# Minibinder design against a cupin barrel protein

The target is a Cupin 2 conserved barrel domain-containing protein from Aspergillaceae.

Target sequence: MLHSIRRSKNTPARLRHASTRRVEGRERMAAETYPIGTRGECERLVRDWGFRNVFTWSDGSNAHYPPHRHGGLTTHLIIRGSMTVTYPEDNASLHGGEVKKETHGVGARVDVPAGKLHEVWMGDGGCEYVIGE

Starting binder: MSFDFSNLTAAEQKKIMEFLMEIMEALKEASGGSDDYSYFYYDIIIFLKMLSSQLQKELDKLE

Backbone model:
Amino acid sequence: MLHSIRRSKNTPARLRHASTRRVEGRERMAAETYPIGTRGECERLVRDWGFRNVFTWSDGSNAHYPPHRHGGLTTHLIIRGSMTVTYPEDNASLHGGEVKKETHGVGARVDVPAGKLHEVWMGDGGCEYVIGE
Amino acid sequence: MSFDFSNLTAAEQKKIMEFLMEIMEALKEASGGSDDYSYFYYDIIIFLKMLSSQLQKELDKLE
Repeated sequence: MLHSIRRSKNTPARLRHASTRRVEGRERMAAETYPIGTRGECERLVRDWGFRNVFTWSDGSNAHYPPHRHGGLTTHLIIRGSMTVTYPEDNASLHGGEVKKETHGVGARVDVPAGKLHEVWMGDGGCEYVIGE
Repeated sequence: MSFDFSNLTAAEQKKIMEFLMEIMEALKEASGGSDDYSYFYYDIIIFLKMLSSQLQKELDKLE
């Protein structure tokens, strides 16, 4: 009895919770979170992604970057604190004018495409991240 | 790209760090939220952050 027990075949509650990952919102893509080791290891990881200029930056509590663009693709690997981003062009065209903010914590990779307008706030504890461009 | 700050005293390096931070804030203000030129100002800000990061690594060795 117990053995016919391929219990795994019938673990609906747990399986459903695990398999009900919503596709909306980037925070639901936790599988994209990277393990954070030393600063040197994180900088090497970002270089291994293909970025040429890689360095670590730290912003203080609630630092704010008003809407802006960069000439090239930039990446941000969060190694401490949190970073919140909104995309005004998406808010206007995809969200009916509603401001959608996405908050990213330690281990998250945040890429901003070349020329994409974005606005950023750092969390109450600030944010430390590896920038790649 | 890396720069060699090792020939400067810690006091000189701290003054340069303060100056870089002042320039970055001035660039943020000059952008005024204008999309037409914000990539110009913020590309320079990223470069100044890189210099500041290199300078901080040298300061950490002195202190």

All structures and binding outcomes here come from computer prediction, and none has been measured.

Step 1. Tyr42Arg/Met50Tyr is expected to be a much weaker binder than the starting design, which stays in place. In the binder's second helix, Tyr42 rests against target His68 and Met50 against target Phe55. The variant cannot be placed reliably, so the cause could be the lost ring at 42, the added bulk at 50, or both.

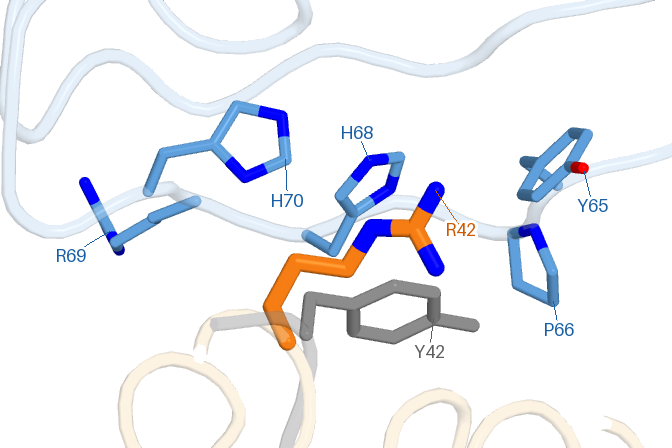
Tyr42Arg near target His68, with the old side chain gray, the new one orange and target residues blue. Only one of the repeated predictions is pictured each time, with dashes for its possible hydrogen bonds; only those that persist from model to model count as bonds in the text.

Step 2. Lys28Met/Met50Leu comes out about level in the prediction and is not kept. In the binder's first helix, position 28 trades a hydrogen bond to the backbone of target His64 for packing against target Tyr65. Leu50 keeps the contact with target Phe55 and adds Asn53. The gains may simply offset the loss.

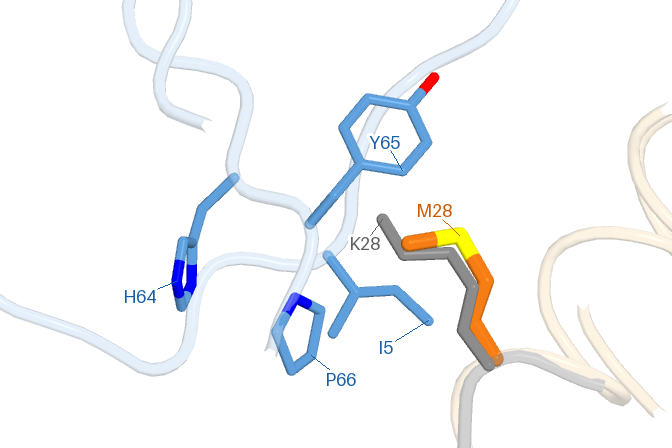
Lys28Met near target His64, Tyr65 and Pro66.

Step 3. Lys49Phe/Ser53Trp falls far behind in the prediction and is dropped. Binder Lys49 lies against target Phe55, Trp57 and Tyr65 and hydrogen-bonds to Tyr65 and Tyr129. Binder Ser53 touches target Phe55 and bonds to the Thr56 backbone. No dependable binding mode emerges, plausibly because two large rings crowd the site and cannot reproduce those bonds.

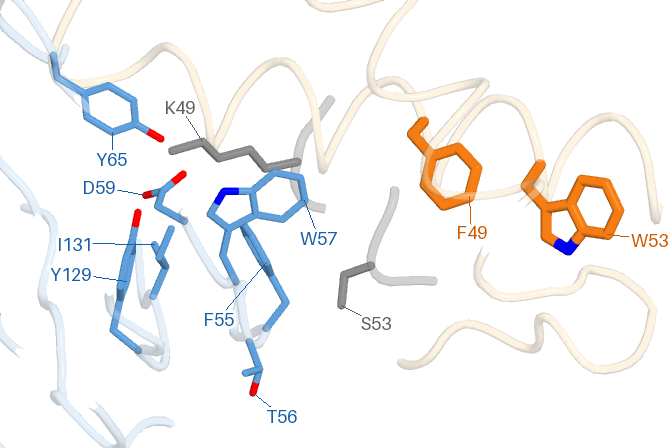
Lys49Phe/Ser53Trp laid onto the earlier pose, near target Phe55, Thr56, Trp57 and Tyr65.

Step 4. Lys49Arg/Ser53Asp is expected to bind much more weakly, and the starting design remains. Again the binder's position is uncertain. Arginine keeps the charge of Lys49 but has a broader tip, while aspartate is poorly suited to replace Ser53's hydroxyl beside target Phe55 and the Thr56 backbone. Either could be responsible.

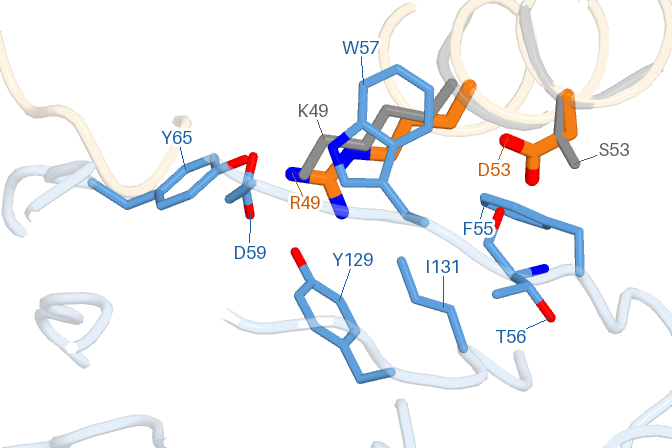
Lys49Arg/Ser53Asp laid onto the earlier pose, near target Thr56, Trp57 and Tyr129.

Step 5. With Lys49Leu/Met50Tyr, the prediction puts the design far behind, so it is discarded. It too lacks a reliable pose. Leucine cannot make Lys49's hydrogen bonds to the target tyrosines, and Tyr50 may fit poorly against target Phe55. Every replacement of Lys49 has come with a second mutation, so its importance is suggested but not isolated.

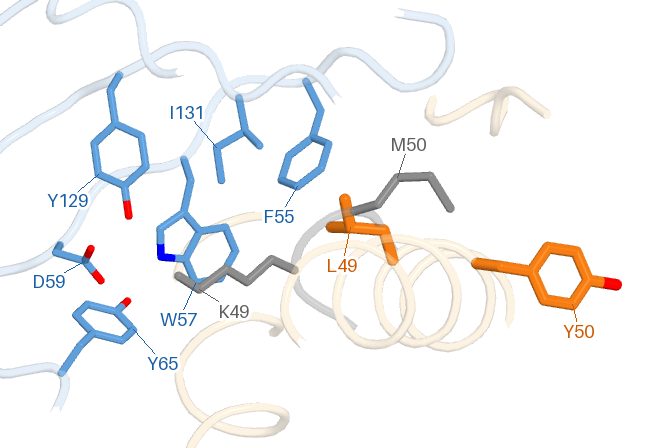
Lys49Leu/Met50Tyr laid onto the earlier pose, near target Phe55, Trp57 and Tyr65.

Step 6. Tyr42Trp/Ile46Leu is expected to be a stronger binder and becomes the best design so far. Trp42 extends the contact with target His68 to Tyr65 and Pro66. Leu46, a helical turn away, keeps target Phe55 and His70 and also reaches Ile131 and Glu133. Elsewhere, binder Asp43 gains a hydrogen bond to target His70, binder Tyr39 touches target Gly115, and the backbone of binder Met1 bonds to target Asn53. The wider ring and the differently branched side chain probably cover the surface better, though the credit cannot be divided.

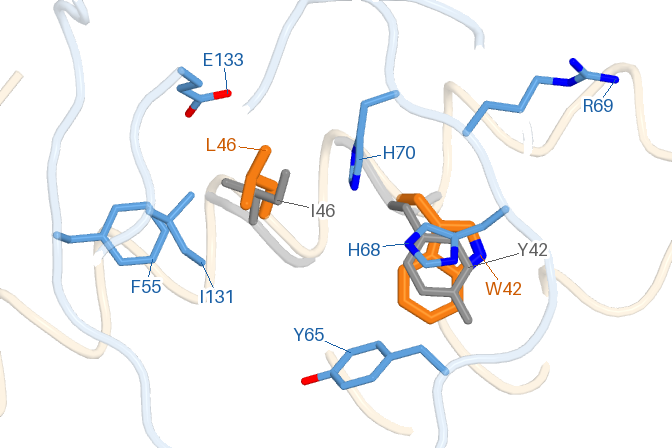
Tyr42Trp/Ile46Leu among target Phe55, Tyr65, His68, His70 and Ile131.

Step 7. Asp43Asn/Leu46Lys comes out far behind the best design so far in the prediction and is rejected. Asn43 loses the hydrogen bonds to target His70 and Gly71. Lys46 forms a salt bridge with target Glu133 but leaves Phe55, His70 and Ile131, and the binder shifts. A charge pair seems a poor substitute for that packing.

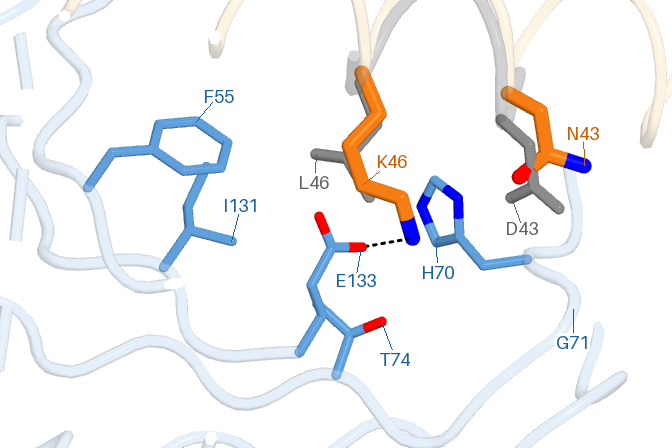
Asp43Asn/Leu46Lys near target His70, Gly71 and Glu133.

Step 8. Tyr39Lys/Leu46Ala is expected to be a far weaker binder and is set aside. Binder Tyr39 covers target Arg69, His70, Gly71 and Gly115, whereas lysine only grazes the like-charged Arg69. Ala46 hardly reaches target Phe55 and Glu133. Binder Ser38 and Asp43 also lose hydrogen bonds, suggesting that this stretch of helix loosens without the packing.

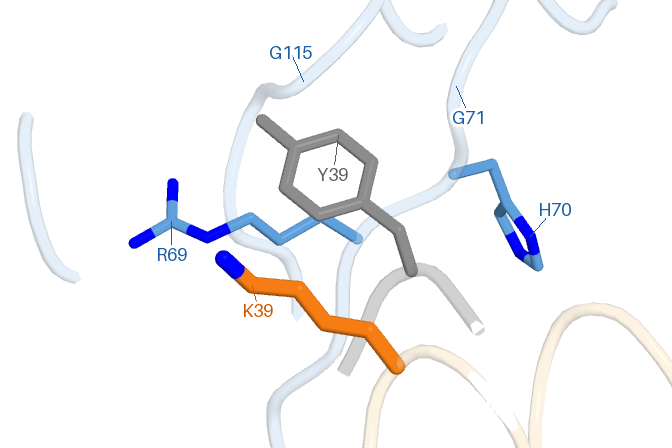
Tyr39Lys beside target Arg69, His70 and Gly71.

Step 9. Asp35Glu/Asp43Arg leaves predicted binding about unchanged and is not adopted. Binder loop residue 35 loses its salt bridge to target Arg69, and position 43 loses its bonds to target His70 and Gly71. Binder Met1, Ser38 and Met50 shed contacts too. These losses do not explain the even result, which hints that Asp43 is dispensable and Leu46Lys mattered more in step 7.

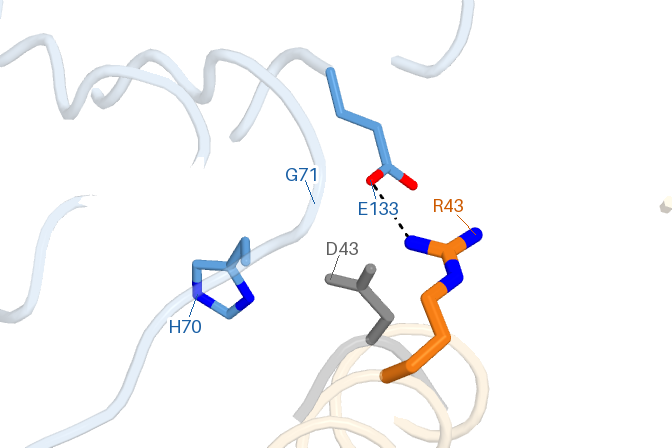
Asp43Arg near target His70, Gly71 and Glu133.

Step 10. Lys28Leu/Leu46Phe comes out behind in the prediction and is not carried forward. Lys28 has no steady partner in the best design so far, and Leu28 finds target Leu2. Phe46 gains target Asn53 but gives up His70. The binder shifts, its Trp42 leaves target Pro66, and its Asp43 loses the His70 bond and approaches the like-charged target Glu133. The ring may be too large for the space leucine fills.

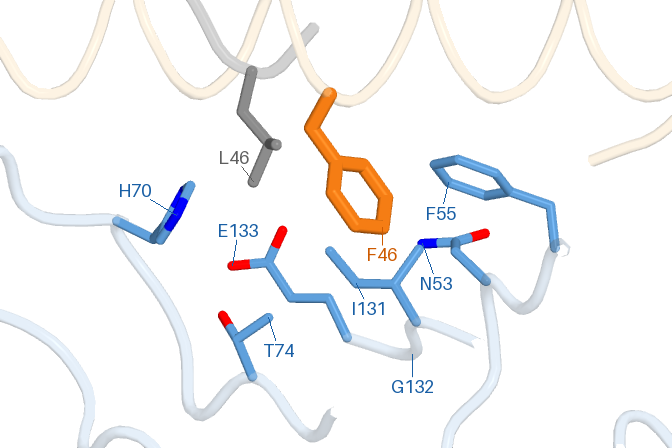
Leu46Phe among target Asn53, Phe55, His70 and Ile131.

Step 11. Leu46Ile/Met50Gln is expected to be a weaker binder, so Leu46 and Met50 stay. Restoring isoleucine removes the contacts with target Ile131 and Glu133, and the bond from binder Asp43 to target His70 disappears. Gln50 still touches target Asn53 and Phe55. This fits a preference for leucine at 46, although the polar glutamine may share the cost.

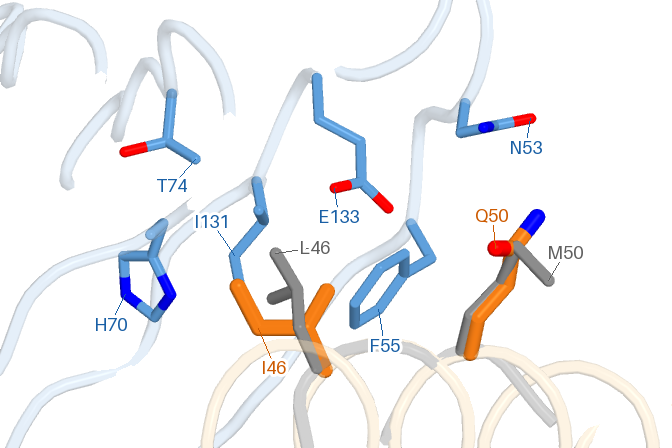
Leu46Ile/Met50Gln near target Asn53, Phe55 and Ile131.

Step 12. Ser38Asn/Ser52Lys comes out ahead in the prediction and is the new best design so far. Asn38 preserves serine's hydrogen bond to the backbone of target Arg69 and adds packing against His68 and Arg69. Lys52 lies on target Trp57, as serine did, while binder Tyr39 loses target Gly115. Both new side chains are longer and may bury more surface while remaining polar, but neither is tested alone.

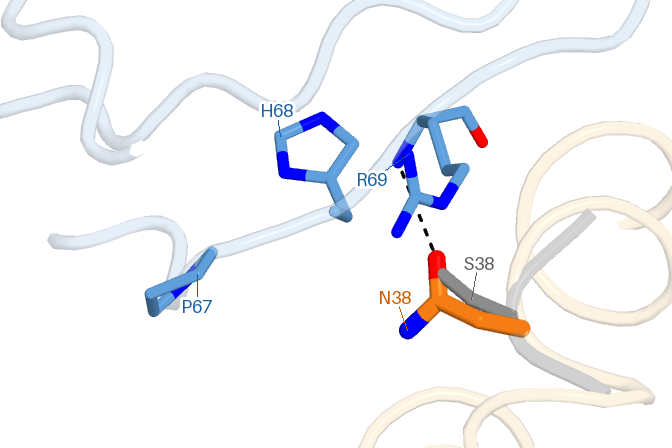
Ser38Asn beside target Pro67, His68 and Arg69.

Step 13. Met1Gln/Tyr39Ile is expected to bind more strongly, and both mutations are carried forward. Gln1 keeps the backbone hydrogen bond to target Asn53, and Ile39 packs against target Arg69 and His70 just as tyrosine did. The unchanged partners leave the gain unexplained, but position 39 apparently does not need an aromatic ring.

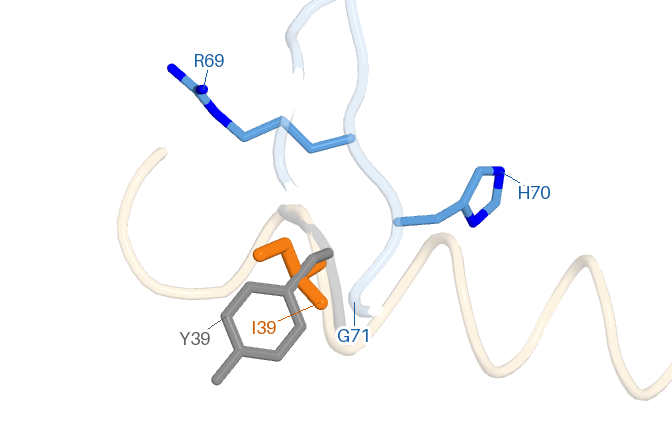
Tyr39Ile beside target Arg69, His70 and Gly71.

Step 14. The prediction places Lys28Phe/Asp36Pro far behind, and it is dropped. In the best design so far, Lys28 again bonds to the backbone of target His64 and touches Pro66, but Phe28 keeps only the latter contact. Binder Met21 also leaves target Trp57, and binder Lys49 stops packing on target Tyr65. Loop position 36 has no steady target contact either way. Since methionine was tolerated at 28, the lost bond alone is an unlikely cause, and the bulky ring or a loop stiffened by proline may be responsible.

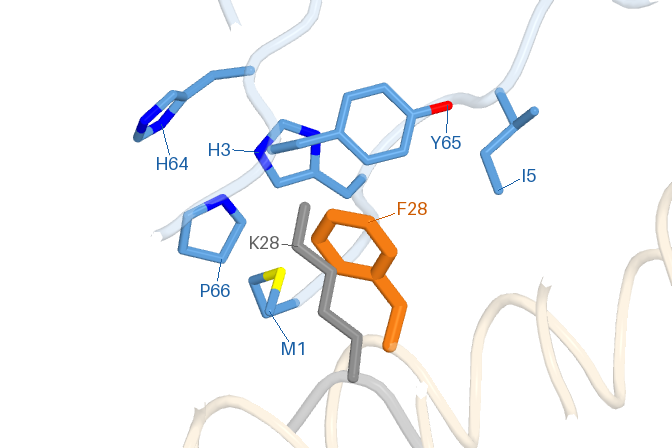
Lys28Phe near target His64, Tyr65 and Pro66.

Step 15. Phe47Tyr/Met50Arg is expected to bind about as well as the best design so far, which is retained. Binder position 47 makes no lasting target contact with either ring. Arg50 keeps methionine's packing on target Asn53 and Phe55 and adds a salt bridge to Glu133. That bridge brings no evident benefit, perhaps because both charges must give up water to form it.

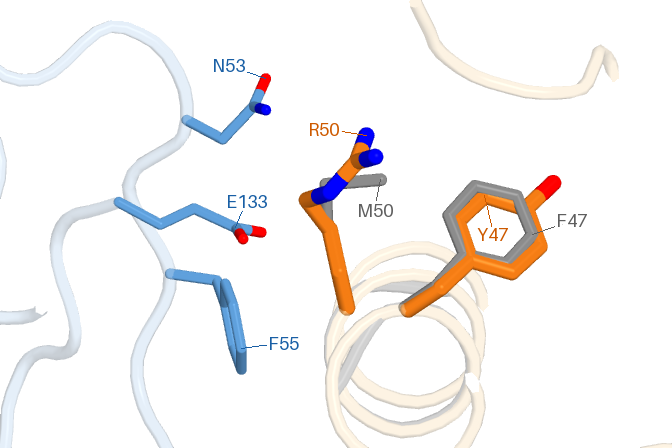
Phe47Tyr/Met50Arg with target Asn53, Phe55 and Glu133.

Step 16. Gln1Asp/Met24Ser finishes behind in the prediction and is not kept. Asp1 loses the backbone bond to target Asn53. In the binder's first helix, Ser24 no longer reaches target Trp57 as methionine did, and binder Lys49 loses its packing on target Tyr65. Thinner cover over these aromatic rings is a plausible cause, though Asp1 may contribute.

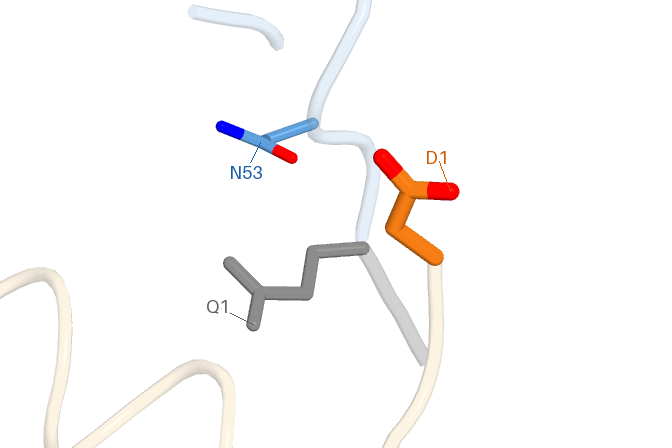
Gln1Asp near target Asn53.

Step 17. Phe40Glu/Lys57Asn comes out roughly even in the prediction and is not adopted. Binder position 40 has no steady target partner before or after. Lys57, late in the second helix, forms a salt bridge with target Glu43, whereas Asn57 merely brushes target Arg39. This outlying bridge appears to add little.

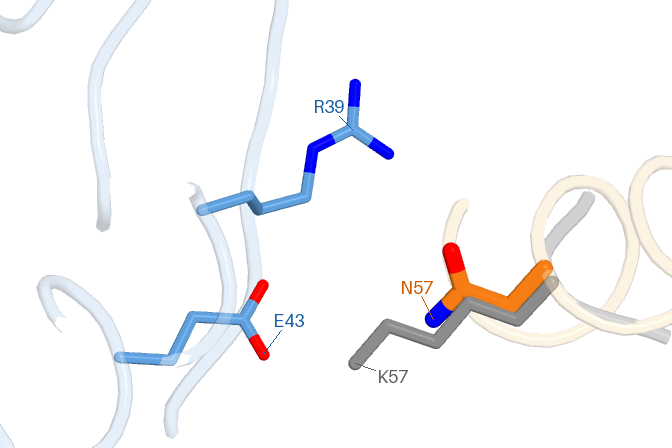
Lys57Asn near target Arg39 and Glu43.

The best design overall is the one from step 13, carrying Met1Gln/Ser38Asn/Tyr39Ile/Tyr42Trp/Ile46Leu/Ser52Lys. It is expected to be a much stronger binder than the starting design, and its interface is predicted with confidence.

Final binder: QSFDFSNLTAAEQKKIMEFLMEIMEALKEASGGSDDYNIFYWDIILFLKMLKSQLQKELDKLE

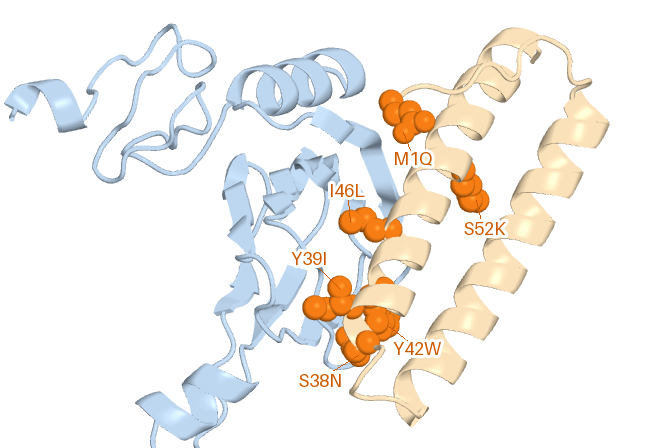
The final complex, with the target pale blue, the binder pale orange and side chains that differ from the start as orange spheres.

The predictions favor a binder whose second helix packs closely over the target's aromatic strand residues and its loop from Pro66 to Gly71. Because mutations came in pairs, each preference is an inference. At the center, binder position 46 does best with leucine against target Phe55, His70 and Ile131, and position 42 with tryptophan over target Tyr65, Pro66 and His68. Binder Lys49 appears to need both its slim hydrocarbon stretch and its hydrogen-bonding tip, with a small hydroxyl nearby at 53. On the target loop, asparagine at 38 and nonpolar isoleucine at 39 are favored, while binder Met21, Met24 and Lys52 cover target Trp57. Binder position 50 tolerates methionine, leucine or arginine.

The predictions argue against shrinking, enlarging or charging binder position 46, replacing Lys49 or Ser53, shortening Met24, or placing a positive charge at 39 or 42. Variants with an aromatic ring at 28 or 50 also fare poorly. Salt bridges at this interface appear to matter less than well-fitted packing.